# A nanobody on the Gly-bearing strand of tropinone reductase I

The most distinctive residue of this site is a glycine on a β-strand of the target. It has no side chain to grip, but it offers its backbone, and the third loop of the nanobody pairs with it backbone to backbone. The target is tropinone reductase I, a plant enzyme of tropane alkaloid biosynthesis. Around the strand lie helices carrying leucines, lysines and acids.

No protein described here was made or assayed; the structures and the effects on binding alike are computed.

Target sequence: MAEAKINLGDRWSLKGLTALVTGGSRGIGHAIVEELARSGAVVHTCSRSQRDLHERLLEWESKGLKVTGSVCDLISRDEREKLMETVSSAFDGKLNILVSLAPY

Starting nanobody: QVQLQESGGGLVQAGGSLRLSCAASGSISRILRMGWYRQAPGKQRELVAAINSGGRTNYANSVKGRFTISRDNAANTVYLQMNSLKPEDTAVYYCNVDILTRFGIINNYWGQGTQVTVSS

Predicted complex (target, then binder):
């Protein structure tokens, strides 16, 4: 099930919160990653394309946004499970916000 | 650019113990997670144990109370102490690590595997 939280309310603070946005390298996912990170969240995202992911991560770094990413084919159950293990480790077991977008 | 060196496998009788080691070397920036997976013949690879950079651990239910994972951050090394071994623990054990690059990408690496055989 895809659930998108495109509008997170006002722009005050998500500081201290963690988020995973699947498919954040382009389109609506890209916008959601930026909005969450601009609001102070620490965001992890994923893409099937290492090139797209790297380009987005460079862009977000240049804007001062705290974003990390990993390559993940969301059709693969094994890769989805690995993604969740990576996210759990990176966020020390605390994931506050999950935005699951369709992979296309 | 990242190499994983596993050691400590072998043949042991049921009830015995083994300690696995995995050292990461090469172009290593920040290790977020180190862990062990295992695969028995004809079965899917499964998580055995993992430990993150802050020391938080996660274990498969089948090994809780018998296996202990630990890491030496200065040596970039993870250990798996396996006690009270059972024939069902027979498998190839694989080291797996997540490394954060300076560009914000988290890359995943696998070791070559080390055989653990538990005889009854």
């Amino acid at each position: 099930m895809a659930e998108a939280k495109i509008n997170l309310g006002d722009r005050w603070s998500l500081k201290g919160l963690t988020a995973l946005v699947t498919g954040g390298s382009r389109g609506i996912g890209h916008a959601i990653v930026e909005e969450l990170a601009r609001s102070g969240a620490v965001v992890h995202t994923c893409s099937r394309s290492q090139r797209d992911l790297h380009e987005r991560l460079l862009e977000w770094e240049s804007k001062g946004l705290k974003v990390t990413g990993s390559v993940c084919d969301l059709i693969s159950r094994d890769e989805r499970e690995k993604l969740m293990e990576t996210v759990s480790s990176a966020f020390d077991g605390k994931l506050n916000i999950l935005v699951s977008l369709a992979p296309y | 650019q990242v190499q994983l060196q596993e050691s400590g496998g072998g043949l042991v009788q049921a009830g015995g113990s083994l300690r696995l080691s995995c050292a990461a070397s090469g172009s290593i920036s920040r290790i977020l997670r180190m862990g062990w997976y295992r695969q028995a013949p004809g079965k899917q690879r499964e998580l055995v144990a993992a430990i993150n950079s802050g020391g938080r651990t996660n274990y498969a239910n089948s090994v809780k109370g018998r296996f202990t994972i630990s890491r030496d951050n200065a040596a970039n090394t993870v250990y798996l102490q396996m006690n009270s071994l059972k024939p069902e623990d027979t498998a190839v054990y694989y080291c797996n690590v997540d490394i954060l690059t300076r560009f914000g990408i988290i890359n995943n690496y696998w070791g070559q595997g080390t055989q653990v055989t538990v005889s009854s």

Numbering runs sequentially along each chain, not by an antibody scheme. The glycine is the target's Gly69. In the starting model, binder residues Gly104 and Ile106 in CDR3 hydrogen-bonded to it through their backbones. Nearby, binder Phe103 and Ile105 lay on target helix residues His54, Leu57 and Leu58. Binder Asp98 and Arg33 faced the target's Lys82 and Glu85, while Asn52 and Arg56 in CDR2 reached Ser88, Ser89 and Asp92. Each design below altered the parent, meaning the best design so far.

## The CDR3 tip, between Gly69 and the leucine helix

The first design combined F103V, I105L and I106M in CDR3. Given these substitutions, predicted binding to the target rose, and the design became the parent. Val103 kept only Leu58 of Phe103's two target contacts, while Leu105 exchanged His54 for Gln50 and Leu53 and kept Leu57. Met106 held the same contacts as Ile106, with His44, Thr86 and the Gly69 backbone. Leu105's closer fit to the nonpolar helix may have helped, but the three changes were not separated.

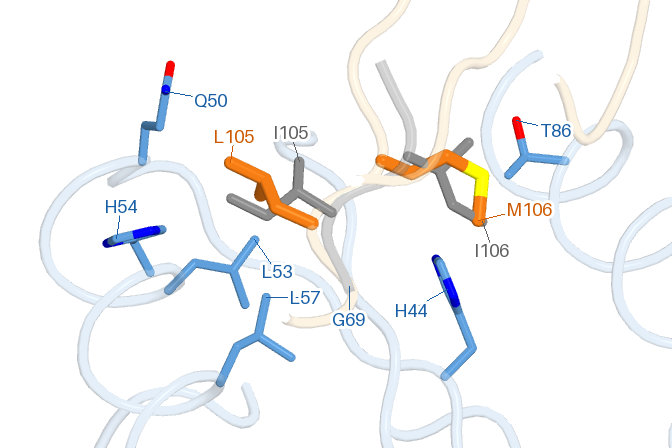
I106M and I105L, with the old side chains in gray, the new ones in orange and target residues including Gln50, Leu53, Leu57 and Thr86 in blue. These views use one predicted model apiece and draw its polar contacts as dashes; the text goes by what most predictions agree on, which may be fewer bonds.

The next design carried G104R alone, at the CDR3 position beside the strand. It was classified, by prediction, as strongly affinity-reducing, so the parent stayed. Arg104 kept the backbone pairing with Gly69 and added contacts with the target's Leu65 backbone and Thr68. Elsewhere, however, binder Arg33 lost its contacts with Glu85 and Ser89. The bulky, charged side chain may have cost more at CDR1 than it earned at the strand.

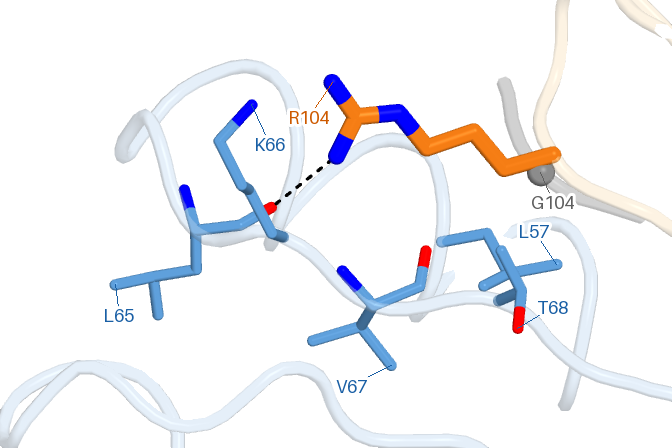
G104R beside the target's Leu57, Leu65, Lys66, Val67 and Thr68.

At the same position, G104A followed. Modeling suggested that, upon this substitution, the binder lost much of its affinity for the target; the parent was kept. Gly104 had offered only its backbone, to Gly69. The alanine could not be placed reliably, and the contacts do not explain why one small methyl group should matter so much.

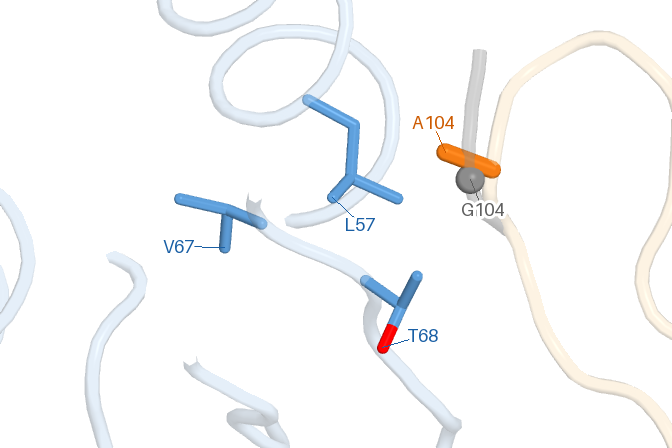
G104A beside the target's Leu57, Val67 and Thr68.

## CDR3 together with its CDR1 and CDR2 neighbors

One design joined R56I in CDR2 to L105V and N107D in CDR3. In terms of predicted binding, it was a large step backward from the parent, which remained in place. Arg56 had touched Asp92 and hydrogen-bonded to its backbone; Leu105 had lain against Gln50, Leu53 and Leu57; Asn107 had only grazed Gln50. None of the replacements settled into a trustworthy position. Isoleucine cannot replace arginine's charge near an aspartate, and valine is shorter than leucine, but the blame cannot be divided.

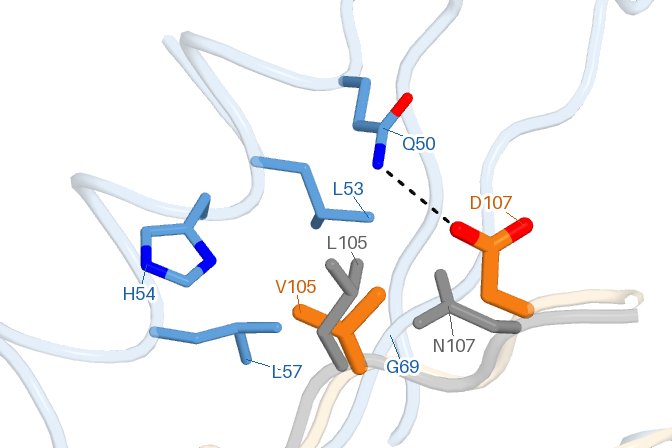
L105V and N107D near the target's Gln50, Leu53, His54, Leu57 and Gly69.

Another design combined L32Y in CDR1 with V103F and N107H in CDR3. Its complex with the target was predicted to be far looser than the parent's, and the parent was unchanged. Leu32 had rested on Ala90, Val103 on Leu58, and Asn107 had made only slight contact with Gln50. All three new side chains are aromatic and larger, so crowding is a possible cause, though the model gave no dependable contacts to test it.

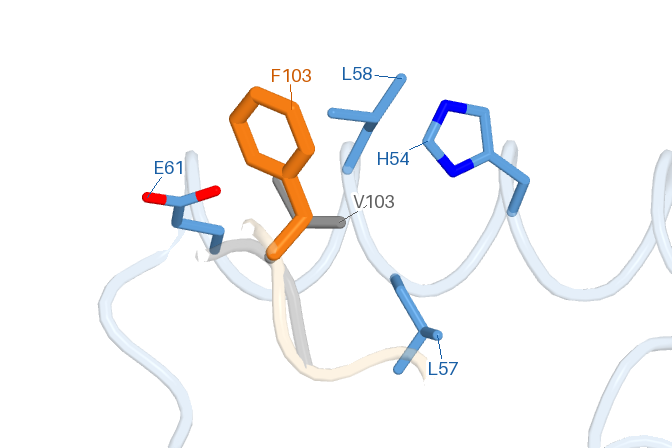
V103F near the target's His54, Leu57, Leu58 and Glu61.

R56K and G104I came next as a pair. Given both, predicted binding to the target dropped sharply, and the parent stood. Arg56 had served Asp92, and lysine keeps the positive charge there. Gly104 had only its backbone bonds to Gly69, and isoleucine puts a bulky nonpolar group at that spot. That bulk is the likelier problem, but neither residue was modeled with confidence and the pair was not split.

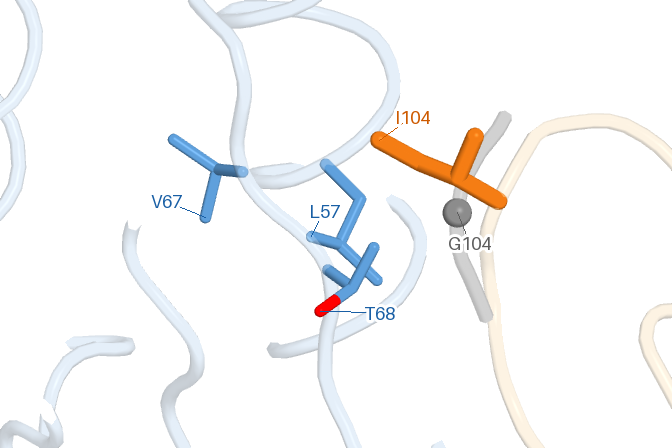
G104I beside the target's Leu57, Val67 and Thr68.

D98N and V103L then changed two CDR3 positions. The design was classified, by prediction, as strongly affinity-reducing; the parent held. Asp98 had hydrogen-bonded to the target's Thr86 close to Lys82, and asparagine removes its negative charge. Val103 had touched Leu58, and leucine is only slightly larger. Loss of the charge near a lysine is a reasonable suspect, but no reliable pose supports it.

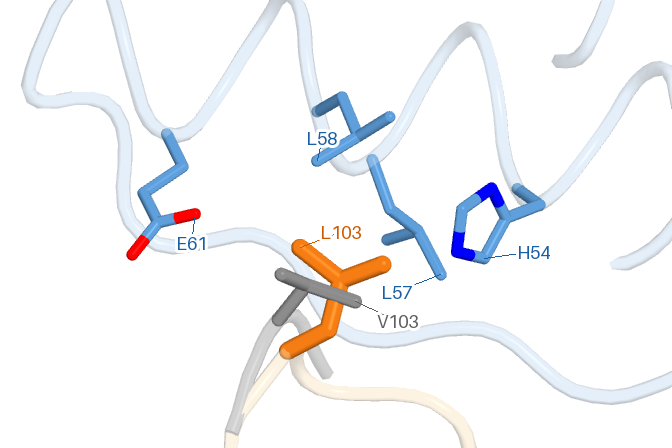
V103L near the target's His54, Leu57, Leu58 and Glu61.

## The strand contact and the helix groove

M106I returned one CDR3 position to its starting residue. Modeling suggested that, upon this substitution, the binder gained affinity for the target, and Ile106 passed into the new parent. Both side chains met His44 and Thr86, and both residues paired with Gly69 through the backbone. Binder Leu100 even lost a contact with Thr68, so the listed contacts do not account for the gain.

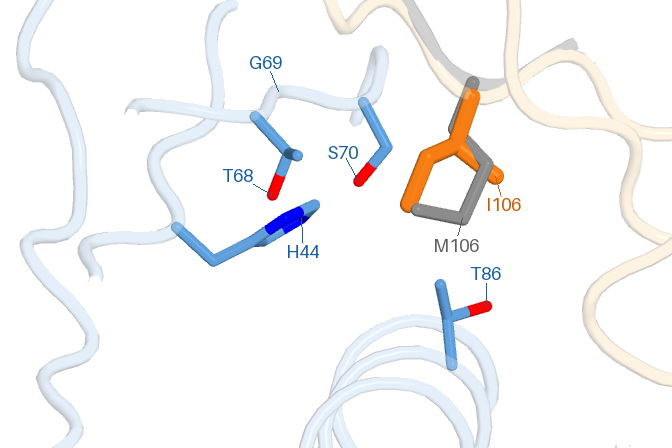
M106I near the target's His44, Thr68, Gly69, Ser70 and Thr86.

N52I, D98A and L105W were introduced together. In terms of predicted binding, this was a large step backward from the parent, which was retained. Asn52 had bonded to Ser89 and Asp92, and Asp98 had formed a salt bridge with Lys82 and a hydrogen bond to Thr86. Isoleucine and alanine can do neither job, and tryptophan is much bulkier than the leucine that sat against Gln50, Leu53 and Leu57. The new side chains had no dependable placement, and their effects remain mixed.

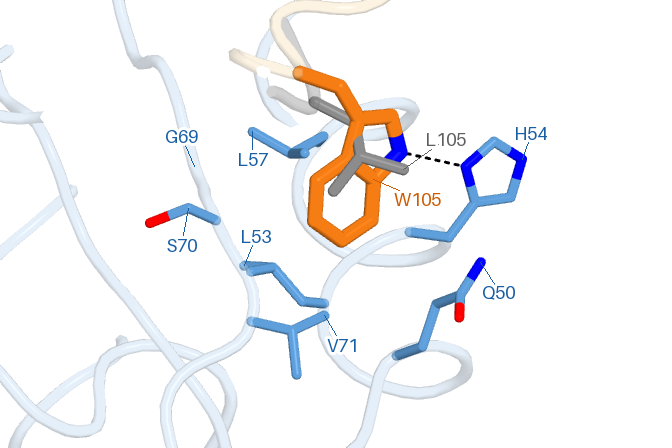
L105W near target residues including Gln50, Leu53, His54, Leu57 and Gly69.

L105I tested the groove position by itself. The complex was predicted to be looser than the parent's, and leucine stayed. Ile105 gave up Gln50 and Leu53 for His54, keeping Leu57. Binder Leu32 also lost Ala90, and Arg33 lost its packing on Glu85. The two residues are equally nonpolar, so side-chain shape probably made the difference.

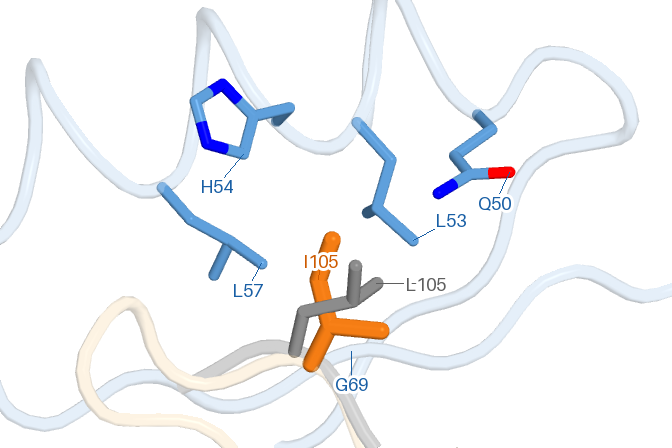
L105I near the target's Gln50, Leu53, His54, Leu57 and Gly69.

N96S, G104T and L105K made up another CDR3 design. Given these substitutions, predicted binding to the target fell steeply, and the parent was kept. Asn96 had lightly touched Lys82, Gly104 had paired with Gly69, and Leu105 had covered Gln50, Leu53 and Leu57. A lysine charge set against leucines is the most obvious liability, although the new residues were not confidently placed and the three were never separated.

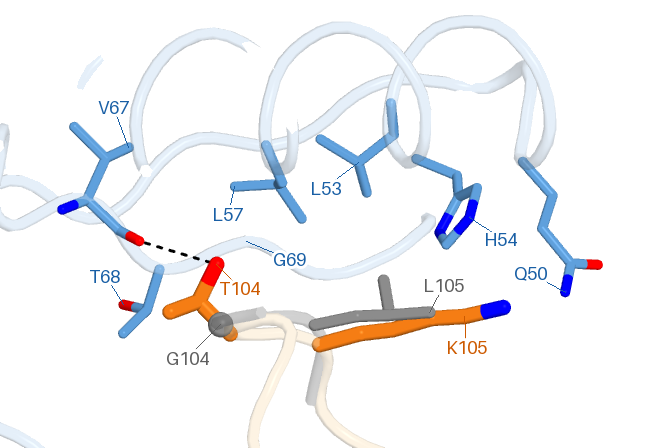
G104T and L105K near target residues including Gln50, Leu53, Leu57, Thr68 and Gly69.

## CDR1 and the edge of the strand

L32I was a single substitution in CDR1. It was classified, by prediction, as affinity-enhancing, and Ile32 joined the parent. Leucine and isoleucine both rested on the target's Ala90, a small nonpolar partner that suits either one. The contact list does not show why isoleucine did better.

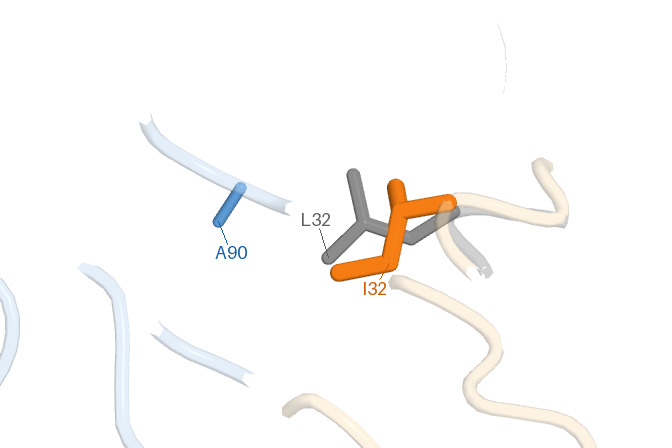
L32I beside the target's Ala90.

G104S returned to the strand edge. Modeling suggested that, upon this substitution, the binder retained its affinity for the target, so the parent kept its glycine. Ser104 preserved the backbone pairing with Gly69 and touched Thr68, while binder Val103 gained His54. A small polar side chain apparently fits here; why alanine fared so differently is unexplained.

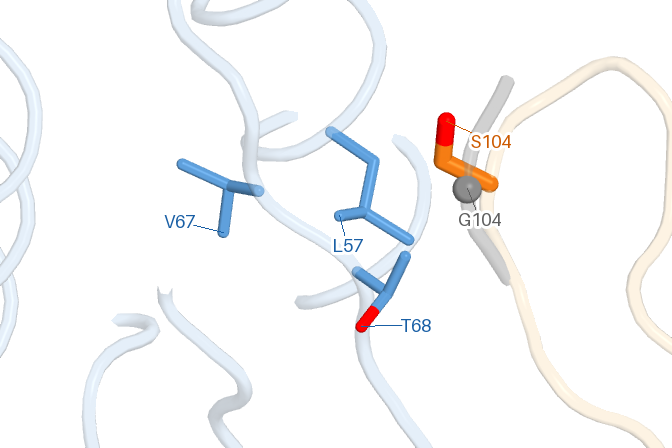
G104S beside the target's Leu57, Val67 and Thr68.

V103Y placed an aromatic ring at the CDR3 tip. In terms of predicted binding, it was neither a gain nor a loss relative to the parent, which continued with valine. Val103 had touched Leu57 and Leu58; Tyr103 kept Leu58 and reached Glu61, while binder Asn96 gained a hydrogen bond to Lys82. These exchanges may simply have balanced.

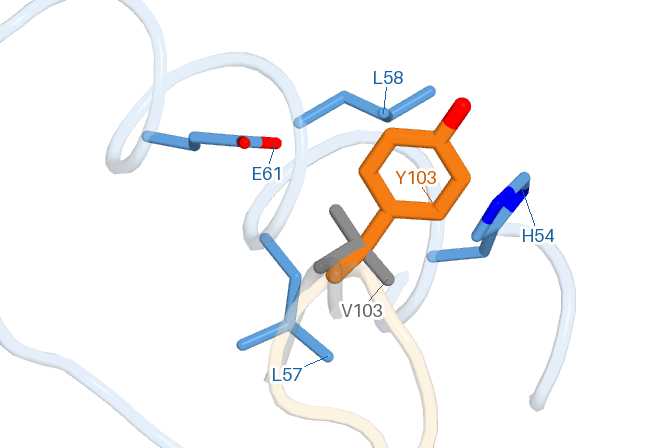
V103Y near the target's His54, Leu57, Leu58 and Glu61.

R33S in CDR1 and G104R in CDR3 were then combined. The complex was predicted to be tighter than the parent's, and both changes were carried forward. Arg33 had bridged to Glu85 but sat near the like charge of Lys82; Ser33 hydrogen-bonded to Glu85 and Ser89 instead. Arg104 kept the Gly69 pairing, packed on Val67 and Thr68, and formed a salt bridge with Glu61. Opposite charges at Glu61 probably helped. G104R alone had failed in an earlier parent that still had Arg33, but that parent also differed at positions 32 and 106, so the dependence on Ser33 is only suggested.

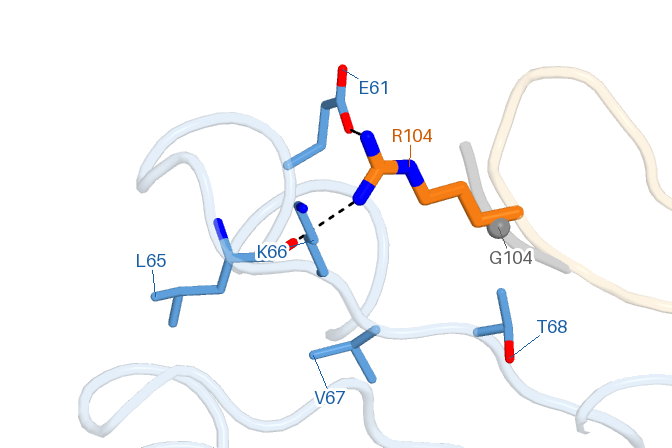
G104R near the target's Glu61, Leu65, Lys66, Val67 and Thr68.

## CDR2 and the Ser88 to Asp92 edge

N52R changed CDR2 alone. Given this substitution, predicted binding to the target dropped, and asparagine was kept. Arg52 gained a salt bridge with Glu85 and hydrogen bonds to Ser88 and Ser89, but Asn52's bond to Asp92 disappeared. Binder Ser33 and Leu47 also lost contacts with Glu85. The larger side chain may have disturbed its neighbors more than its new charge pairing repaid.

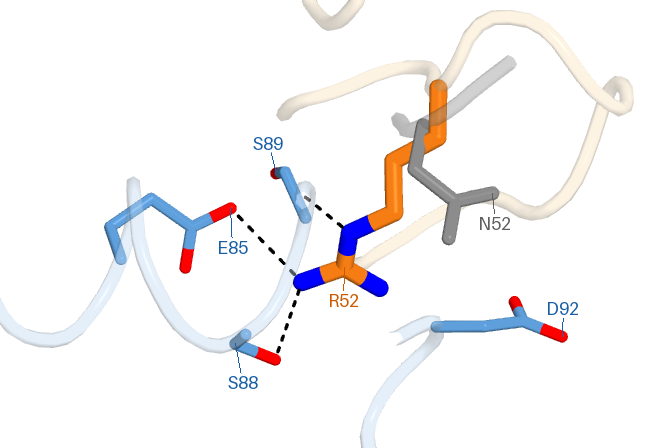
N52R near the target's Glu85, Ser88, Ser89 and Asp92.

R56G stripped a CDR2 side chain away. The design was classified, by prediction, as affinity-neutral, and the parent did not change. Arg56 had bonded to Ser88 and packed on Asp92 and Gly93; Gly56 held no steady contact. The arginine's contacts, at this exposed polar edge, seem to have contributed little overall.

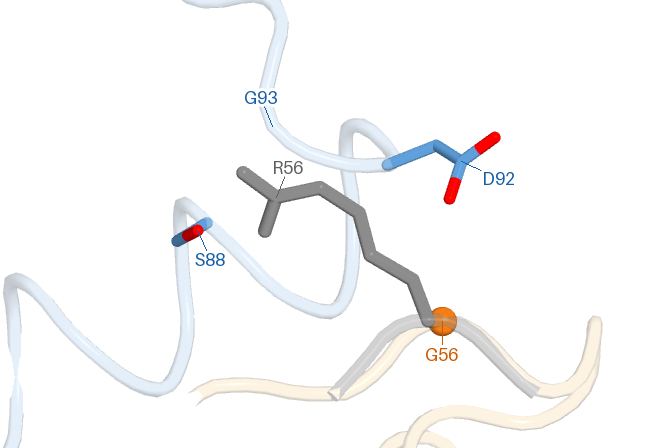
R56G near the target's Ser88, Asp92 and Gly93.

R56Y and R104K were paired across CDR2 and CDR3. Modeling suggested that, upon both substitutions, the binder retained its affinity for the target; the parent remained. Tyr56 reproduced Arg56's contacts with Ser88, Asp92 and Gly93. Lys104 kept Thr68 and the Gly69 backbone but lost the modeled Glu61 salt bridge and Val67. Retaining a positive charge near Glu61 may have been enough, though offsetting effects cannot be excluded.

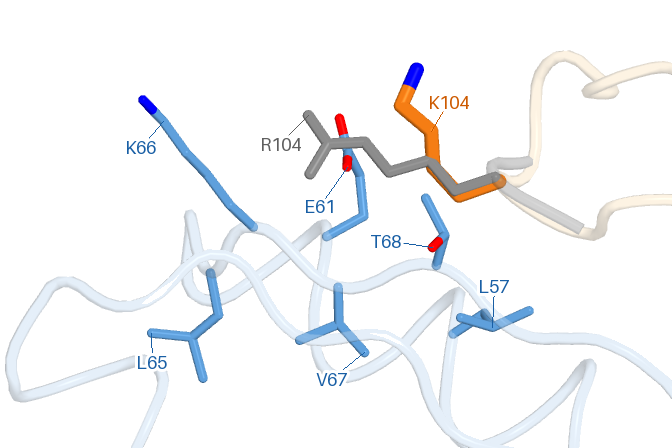
R104K near target residues including Leu57, Glu61, Val67 and Thr68.

The best design overall was therefore the one that introduced R33S and G104R, predicted to bind far better than the starting nanobody.

Final sequence: QVQLQESGGGLVQAGGSLRLSCAASGSISRIISMGWYRQAPGKQRELVAAINSGGRTNYANSVKGRFTISRDNAANTVYLQMNSLKPEDTAVYYCNVDILTRVRLINNYWGQGTQVTVSS

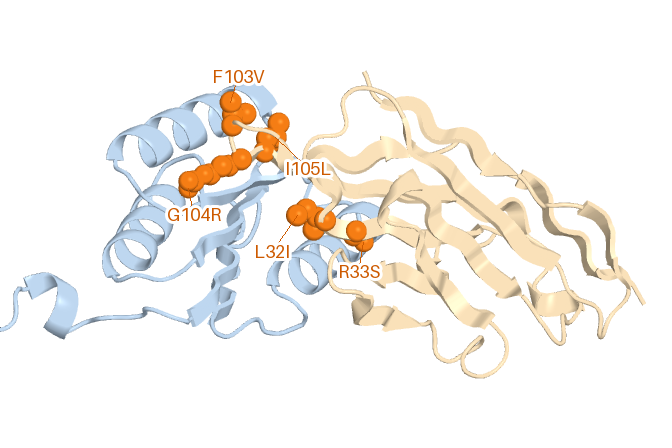
The whole final complex, with the target in pale blue, the binder in pale orange and the side chains that differ from the start as orange spheres.

## What this target wants from a binder

The predictions favor a CDR3 that pairs with the target's Gly69 through its backbone, with isoleucine at binder position 106 rather than methionine. Position 105 wants leucine against Gln50, Leu53 and Leu57: isoleucine alone was predicted worse, and valine, tryptophan and lysine appeared only in failing combinations. Position 103 accepts valine or tyrosine; leucine and phenylalanine remain unresolved.

Position 104 depends on context. Glycine and serine were predicted equivalent in one parent, and arginine or lysine suited the later one with Ser33, near Glu61. Alanine is best avoided, while isoleucine and threonine are doubtful.

In CDR1, isoleucine at 32 suits Ala90, and serine at 33 is favored together with Arg104. Asp98 is worth keeping opposite Lys82, although its replacements were never tested alone. Asn52 should stay small and polar to serve Ser89 and Asp92. Position 56 looks free, since glycine matched arginine there, which makes it a sensible place to change for other reasons.